Client: The target is a nitroreductase from Victivallales, with this sequence: MELYEAIQKRRTVRDFSTKHVPDDVLNRILEAGVKAPSHDHARDWHFVVLRDPKRIAEVLKHVNSGAEVQTDIINHWETATECQKSMYYDALPKQVKMLSQSRCLILPLFRGGTDLMAPRDISSLNSFASIWCLIQNILLAATAEGLSCALRIPIMNEEAYVLKTIHAPEGYRMPCYLAAGYSAPDARIIQQQDIPFSARLHAETW

The starting design is a 73-residue minibinder: GEEDKRELKRLRKRLAVALRRVERKLAANPGNQLLQAQVAFLKTIIAGVDAAKTDGRVARMIRNSRLILKPFE

This is the structural model for those sequences.
């Protein structure tokens, strides 16, 4: 698939088939991920890949598809557009299912800085920016392989529980859960509001 | 606290009313994907209300339920 086609086609999908994701396909998309730029060329990245349904359920134990609605979603609710609300209606009931259904759950890991949760300035977030460049590469490569992805950002005690459960060494952080799989035939496609790009581009000043 | 638990029970009743209203709309138009998503969403919120046992979770579900109910009432 051509690069700009993959960028254009990439969509979050939260309904997966149970079709097995081959290891060679998975390896190609993860290898594409590690080609991302890294601050100081550290590239201190790791993946824990889960395929066993029992192990996936254990790792997702504290993901609650209702009792623990993500604070950022609720904080934006009153100003949300109808498109954003429609996304929330679709996403909230699917938080556990979207991460387990394909039996291909990827846990990307990076070495976090000392001030990740209380940054001095934007440069303190460089390692966090680098892992998200990696994640975006994975999303595009998955699209090129005929896969779709869904992700969840951990909230509250979820990250600490997962890191302990997978025996991650001290100093590693998990920015998201990432599921990869083939879209279900009846997968919902949530409409996005168009962005008028020409109105967002500013020459020489705002 | 006991006052927060009583408030959450009142909000649960309002959520159940909202869910029944959307379910009636869906029955009249079964293929409507927005209504289908709204039913699943409200059921998930009610399940979260029912699962809230600690003071922190009860307080969070009160705040969430108040915000969520506005477009359905």
């Amino acid at each position: 698939m051509e690069l700009y086609e993959a960028i254009q086609k990439r969509r979050t999908v939260r309904d997966f088939s149970t079709k097995h994701v081959p290891d060679d396909v998975l390896n190609r998309i993860l290898e594409a991920g590690v080609k991302a730029p890294s601050h100081d060329h550290a590239r201190d990245w790791h993946f824990v890949v889960l395929r066993d349904p029992k192990r996936i359920a254990e790792v997702l134990k504290h993901v609650n598809s209702g009792a623990e609605v993500q604070t950022d979603i609720i904080n934006h609710w009153e100003t949300a557009t109808e498109c954003q609300k429609s996304m929330y209606y679709d996403a909230l009931p699917k938080q556990v299912k979207m991460l387990s259904q394909s039996r291909c759950l990827i846990l990307p890991l990076f070495r976090g800085g000392t001030d990740l949760m209380a940054p001095r300035d934007i440069s303190s977030l460089n390692s966090f920016a680098s892992i998200w460049c990696l994640i975006q590469n994975i999303l595009l490569a998955a699209t090129a392989e005929g896969l779709s992805c869904a992700l969840r950002i951990p909230i509250m005690n979820e990250e600490a529980y997962v890191l302990k459960t997978i025996h991650a060494p001290e100093g590693y952080r998990m920015p998201c859960y990432l599921a990869a799989g083939y879209s279900a035939p009846d997968a919902r496609i949530i409409q996005q509001q168009d962005i008028p790009f020409s109105a967002r581009l500013h020459a020489e000043t705002w | 606290g006991e006052e927060d638990k009583r408030e959450l029970k009142r909000l649960r009743k309002r959520l159940a009313v909202a869910l029944r209203r959307v379910e009636r709309k869906l029955a009249a138009n079964p293929g409507n994907q927005l209504l289908q998503a709204q039913v699943a969403f409200l059921k998930t919120i009610i399940a979260g209300v029912d699962a809230a046992k600690t003071d922190g979770r009860v307080a969070r579900m009160i705040r969430n339920s108040r915000l969520i109910l506005k477009p359905f009432e």

How does it sit on the target?

Consultant: Every structure and outcome here is a computed prediction, with no measured affinity behind it. The binder uses its second and third helices. From helix 2, F41 nestles among the target's W77, Y88, Y89 and L92, while L34, A37 and Q38 gather around target Y89. Helix 3 runs past target I74 and W77, and its R57 and K70 form salt bridges with target E68 and E78, respectively.

Client: What happens in the first trial, A37Q?

Consultant: Binder A37 rests against target Y89. With glutamine there, the modelled interaction gets weaker. Q37 still touches the ring, but a backbone hydrogen bond between binder L67 and target W77 disappears. The longer side chain may fit awkwardly, nudging the rest of the binder. The starting design remains the current lead.

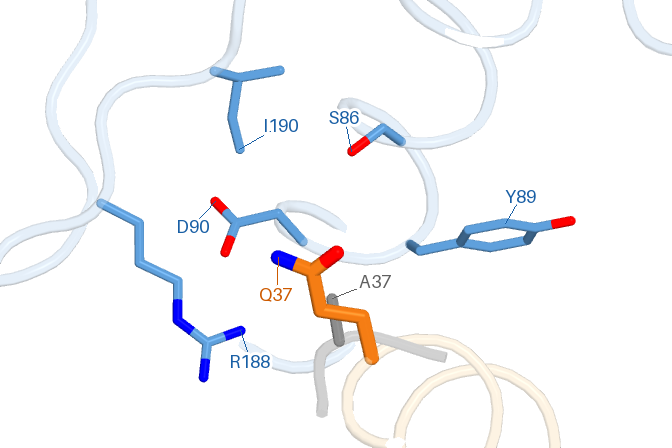
A37Q near target Y89, D90 and R188, with the old side chain in gray, the new one in orange and target residues in blue. Dashes in these pictures mark polar contacts in a single prediction; the discussion ignores those that don't recur across predictions.

Client: And L67Y, on helix 3?

Consultant: Binder L67 lies against target I74 and E78, besides making that backbone bond. The predicted effect is negative, so leucine stays. Tyrosine keeps the bond and the I74 contact but loses E78, suggesting that a flat ring suits this surface less well than a branched chain.

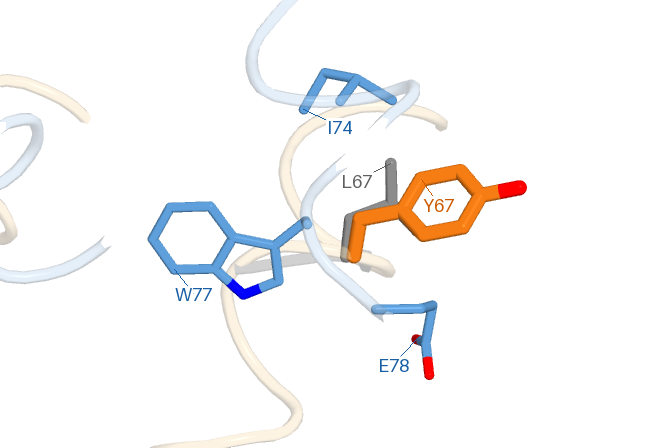
L67Y beside target I74, W77 and E78.

Client: What about Q38V together with R57Y?

Consultant: Binder Q38 touches target Y89, and R57 pairs with target E68. The combination is expected to reduce affinity and is dropped. Valine still meets Y89, while tyrosine exchanges the salt bridge for contact with target A67. Valine is generally less comfortable in a helix than glutamine, which could matter, but the two effects cannot be separated.

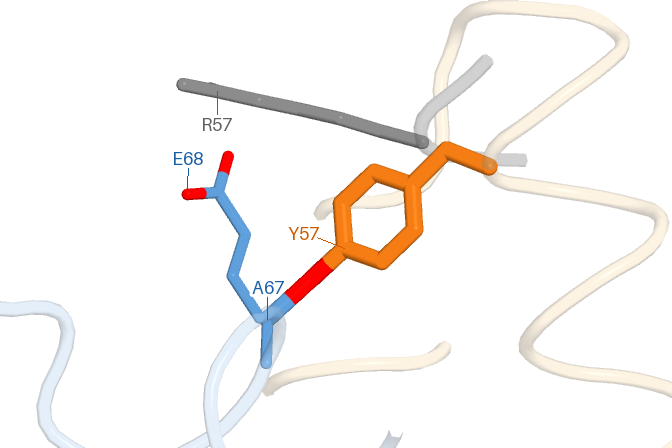
R57Y with target A67 and E68.

Client: How do K70A and P71F fare?

Consultant: Binder K70 bridges to target E78, and P71 sits against target W77. The modelled interaction gets much weaker, and neither change is kept. Alanine makes no lasting contact, phenylalanine touches target W77 and K85, and binder L67 loses its backbone bond. The missing charge pair, the added bulk or both could be responsible.

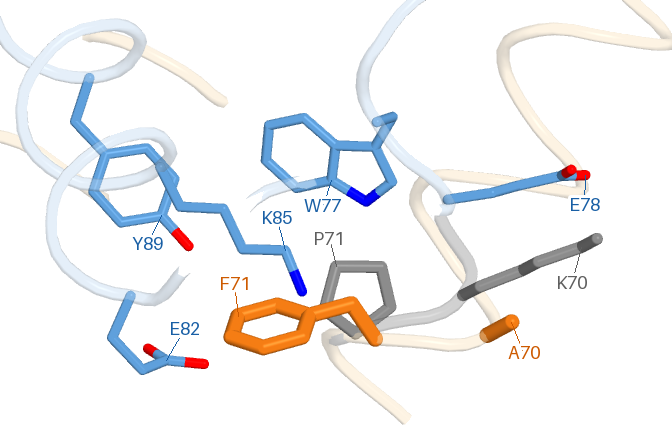
P71F and K70A near target W77, E78 and K85.

Client: What does K70F do by itself?

Consultant: It replaces the same lysine, the partner of target E78. The predicted effect is strongly negative. The variant has no reliable placement on the target, so its contacts cannot be read. Plausibly, an aromatic ring is a poor substitute for a positive charge beside glutamate. The current lead is still the starting design.

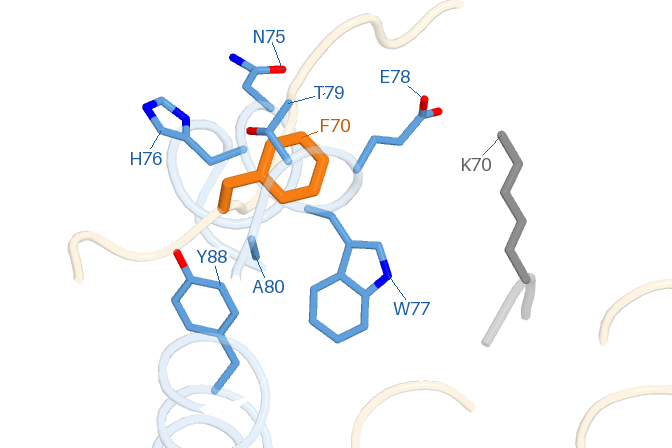
K70F laid onto the earlier design's pose, near target W77 and E78.

Client: And the trial combining L34E and A40P?

Consultant: Binder L34 leans on target Y89, and A40 on target P93. This pair is expected to enhance affinity, and both changes enter the current lead. E34 keeps the Y89 contact, touches and hydrogen-bonds to target S86, and forms a salt bridge with target R188. P40 stays against P93. Glutamate seems suited to the site because its carbon stem can lie along a ring while its charged tip reaches polar partners, though proline's share is unknown.

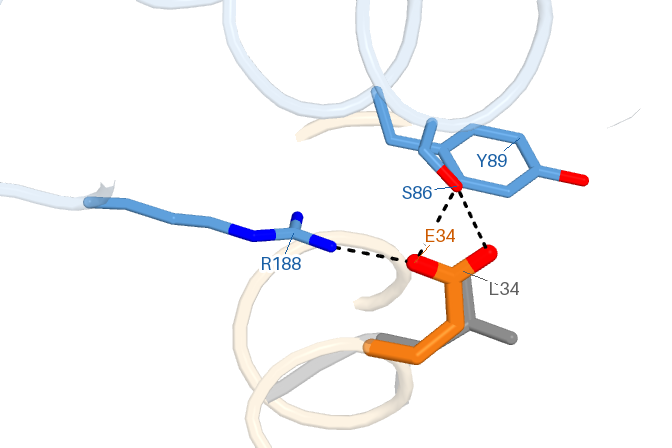
L34E among target S86, Y89 and R188.

Client: What comes of Q36K with P71D?

Consultant: Binder Q36 has no persistent target contact, while P71 rests on target W77. The modelled interaction gets stronger, and both are carried forward. K36 also finds no steady partner. D71 stays against W77, hydrogen-bonds to it and pairs with target K85, although binder L67's backbone bond is lost. Matching that lysine with a negative charge is a likely explanation, but this trial does not isolate it.

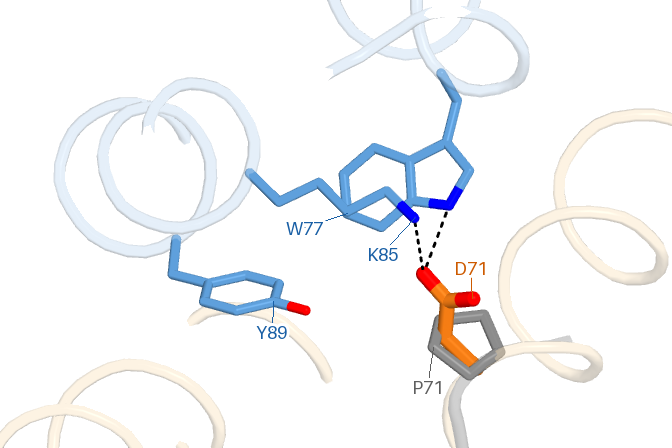
P71D beside target W77, K85 and Y89.

Client: How about G48A and R57Q?

Consultant: Binder G48 only grazes target Q70, and R57 has its salt bridge to target E68. The predicted effect is about neutral, so the current lead stands. A48 brushes target G66, A67 and V69, Q57 settles against target A67, and binder A51 picks up target G66. Either the new packing offsets the lost bridge, or that bridge contributes little.

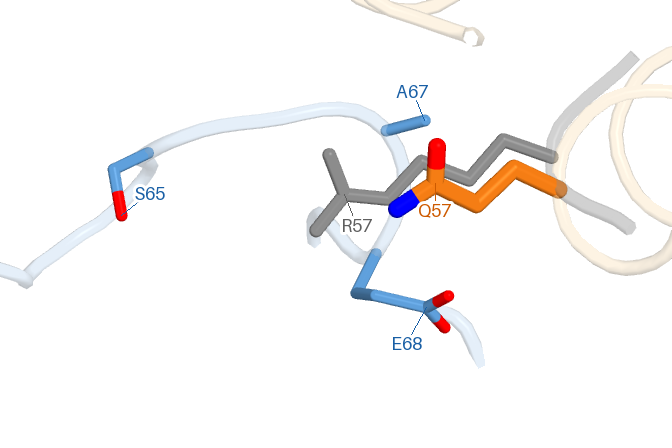
R57Q near target S65, A67 and E68.

Client: What happens with I68N and F72M?

Consultant: In the current lead, binder I68 contacts target I74 and W77, and F72 contacts target Y89. Replacing them is expected to hurt badly, so both stay. The binder shifts, with N68 now against target E78 and M72 against W77. Binder R57, M61 and N64 all lose their earlier partners. The original hydrophobic pair probably helps hold helix 3 in position.

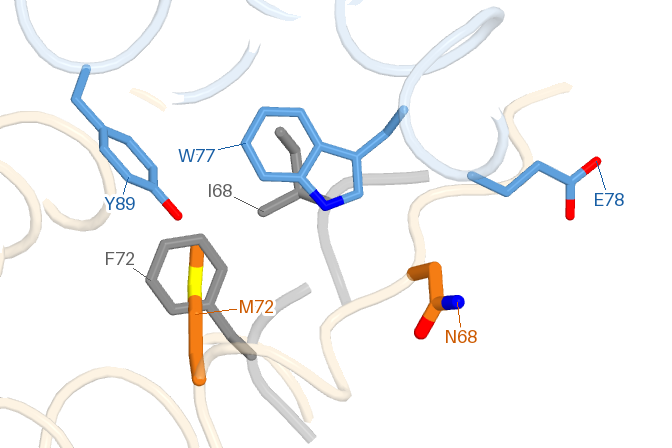
I68N and F72M near target W77, E78 and Y89, with the old binder laid onto the new pose.

Client: And A37S?

Consultant: Binder A37 still presents its methyl group to target Y89. Here the predicted effect is positive, and serine joins the current lead. It preserves that contact and adds a hydrogen bond to target R188, which binder Q33 now touches too. Considering the glutamine result, this position appears to favor a small side chain, with a hydroxyl adding a polar contact for little extra bulk.

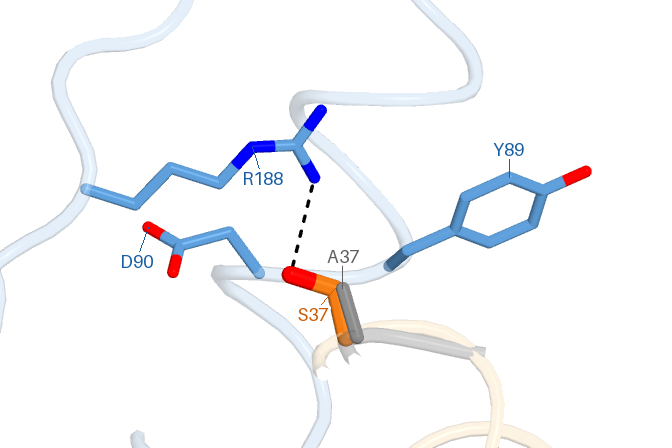
A37S with target Y89, D90 and R188.

Client: What about two methionines, F41M and I68M?

Consultant: Binder F41 is surrounded by target W77, Y88, Y89 and L92, while I68 meets target I74 and W77. The modelled interaction gets far weaker, and the pair is discarded. No dependable bound arrangement emerges. Methionine is hydrophobic but flexible, so the shape of the ring, the branched chain or both may be important.

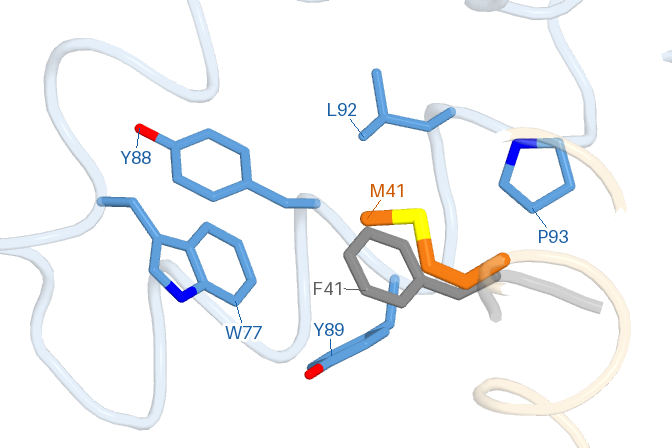
F41M among target W77, Y88, Y89, L92 and P93.

Client: How does E34F with I68Y turn out?

Consultant: Binder E34 engages target S86, Y89 and R188, and I68 again starts against target I74 and W77. These changes are expected to reduce affinity sharply and are not adopted. The docking is too uncertain to describe. Phenylalanine cannot supply glutamate's polar bonds, and tyrosine might crowd helix 3, but both ideas rest on chemistry alone.

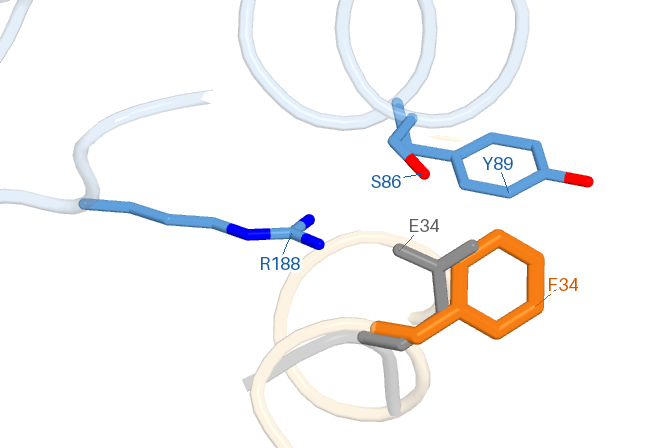
E34F laid onto the earlier design's pose, beside target S86, Y89 and R188.

Client: And E34P alone?

Consultant: This replaces the same glutamate, with its links to target S86, Y89 and R188. The predicted effect is negative and large, so E34 stays. Proline has no stable target contact. Binder Q33 gains a hydrogen bond to R188 and T44 meets target S65, but D71 stops packing against target W77. Losing glutamate's network probably matters, and proline may also disturb the helix.

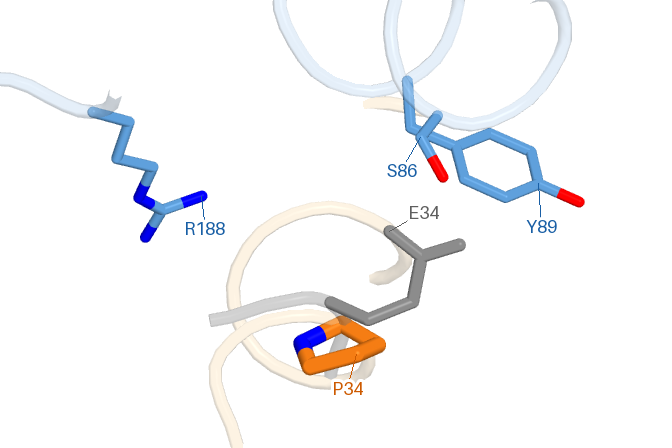
E34P near target S86, Y89 and R188.

Client: What do Q33F and E34D do?

Consultant: Binder Q33 lies against target R188, while E34 reaches that arginine and target S86 and Y89. Together the changes are expected to hurt considerably, leaving the current lead in place. F33 still touches R188. D34 retains the hydrogen bond and salt bridge but no longer packs against S86 or Y89. Glutamate's extra carbon may therefore count, although the phenylalanine could also be at fault.

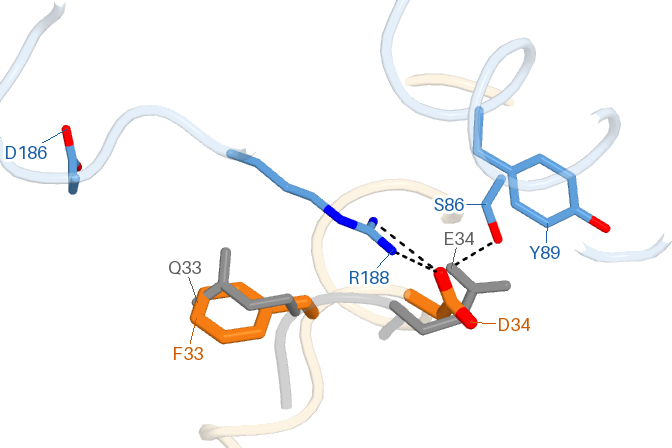
E34D and Q33F with target S86, Y89, D186 and R188.

Client: What about R57N?

Consultant: Binder R57 is paired with target E68. Predicted affinity is essentially unchanged, and the current lead keeps arginine. Asparagine gives up the bridge and touches target A67, as glutamine does. Since this change comes alone, it is better evidence that the bridge is dispensable.

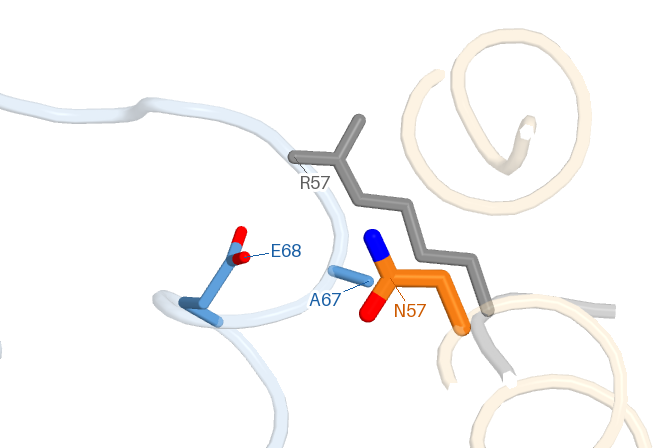
R57N beside target A67 and E68.

Client: Which design is best overall?

Consultant: The one carrying L34E, Q36K, A37S, A40P and P71D. Its modelled interaction is much stronger than the starting design's, and its interface is predicted with confidence. Its sequence is: GEEDKRELKRLRKRLAVALRRVERKLAANPGNQELKSQVPFLKTIIAGVDAAKTDGRVARMIRNSRLILKDFE

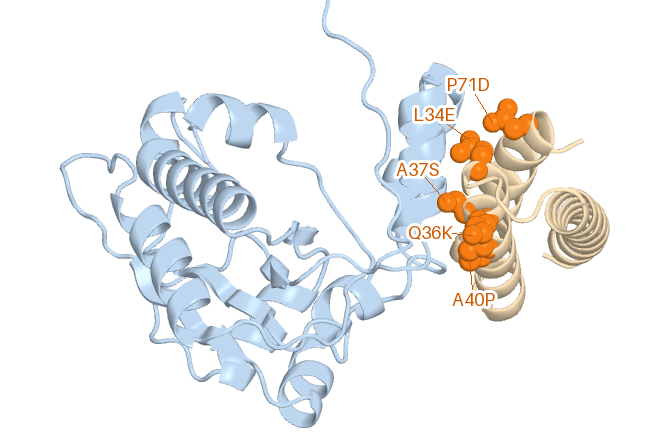
The final complex, with the target in pale blue, the binder in pale orange and side chains that differ from the start as orange spheres.

Client: So what does this target want from a binder?

Consultant: The predictions favor a hydrophobic center with well-matched polar residues around it. Binder F41, I68 and F72 supply rings and a branched chain to the target patch formed by I74, W77, Y88, Y89 and L92, supported by binder T44, I45 and L67. Around target R188, they favor glutamate at binder position 34 and a small hydrogen-bonding serine at 37. Aspartate at binder position 71 complements target W77 and K85. Binder K36 and P40 arrive only alongside other changes, so their value is unknown.

Charge pairs appear unequal. Binder position 57 tolerates losing its bridge, whereas both trials replacing K70 fare poorly, even though its bridge is absent from the final interface. The predictions argue against glutamine at 37, aromatic rings at 67 or 70, and replacing E34. On the evidence of paired changes, they also favor leaving F41, I68 and F72 intact over swapping in flexible or polar side chains.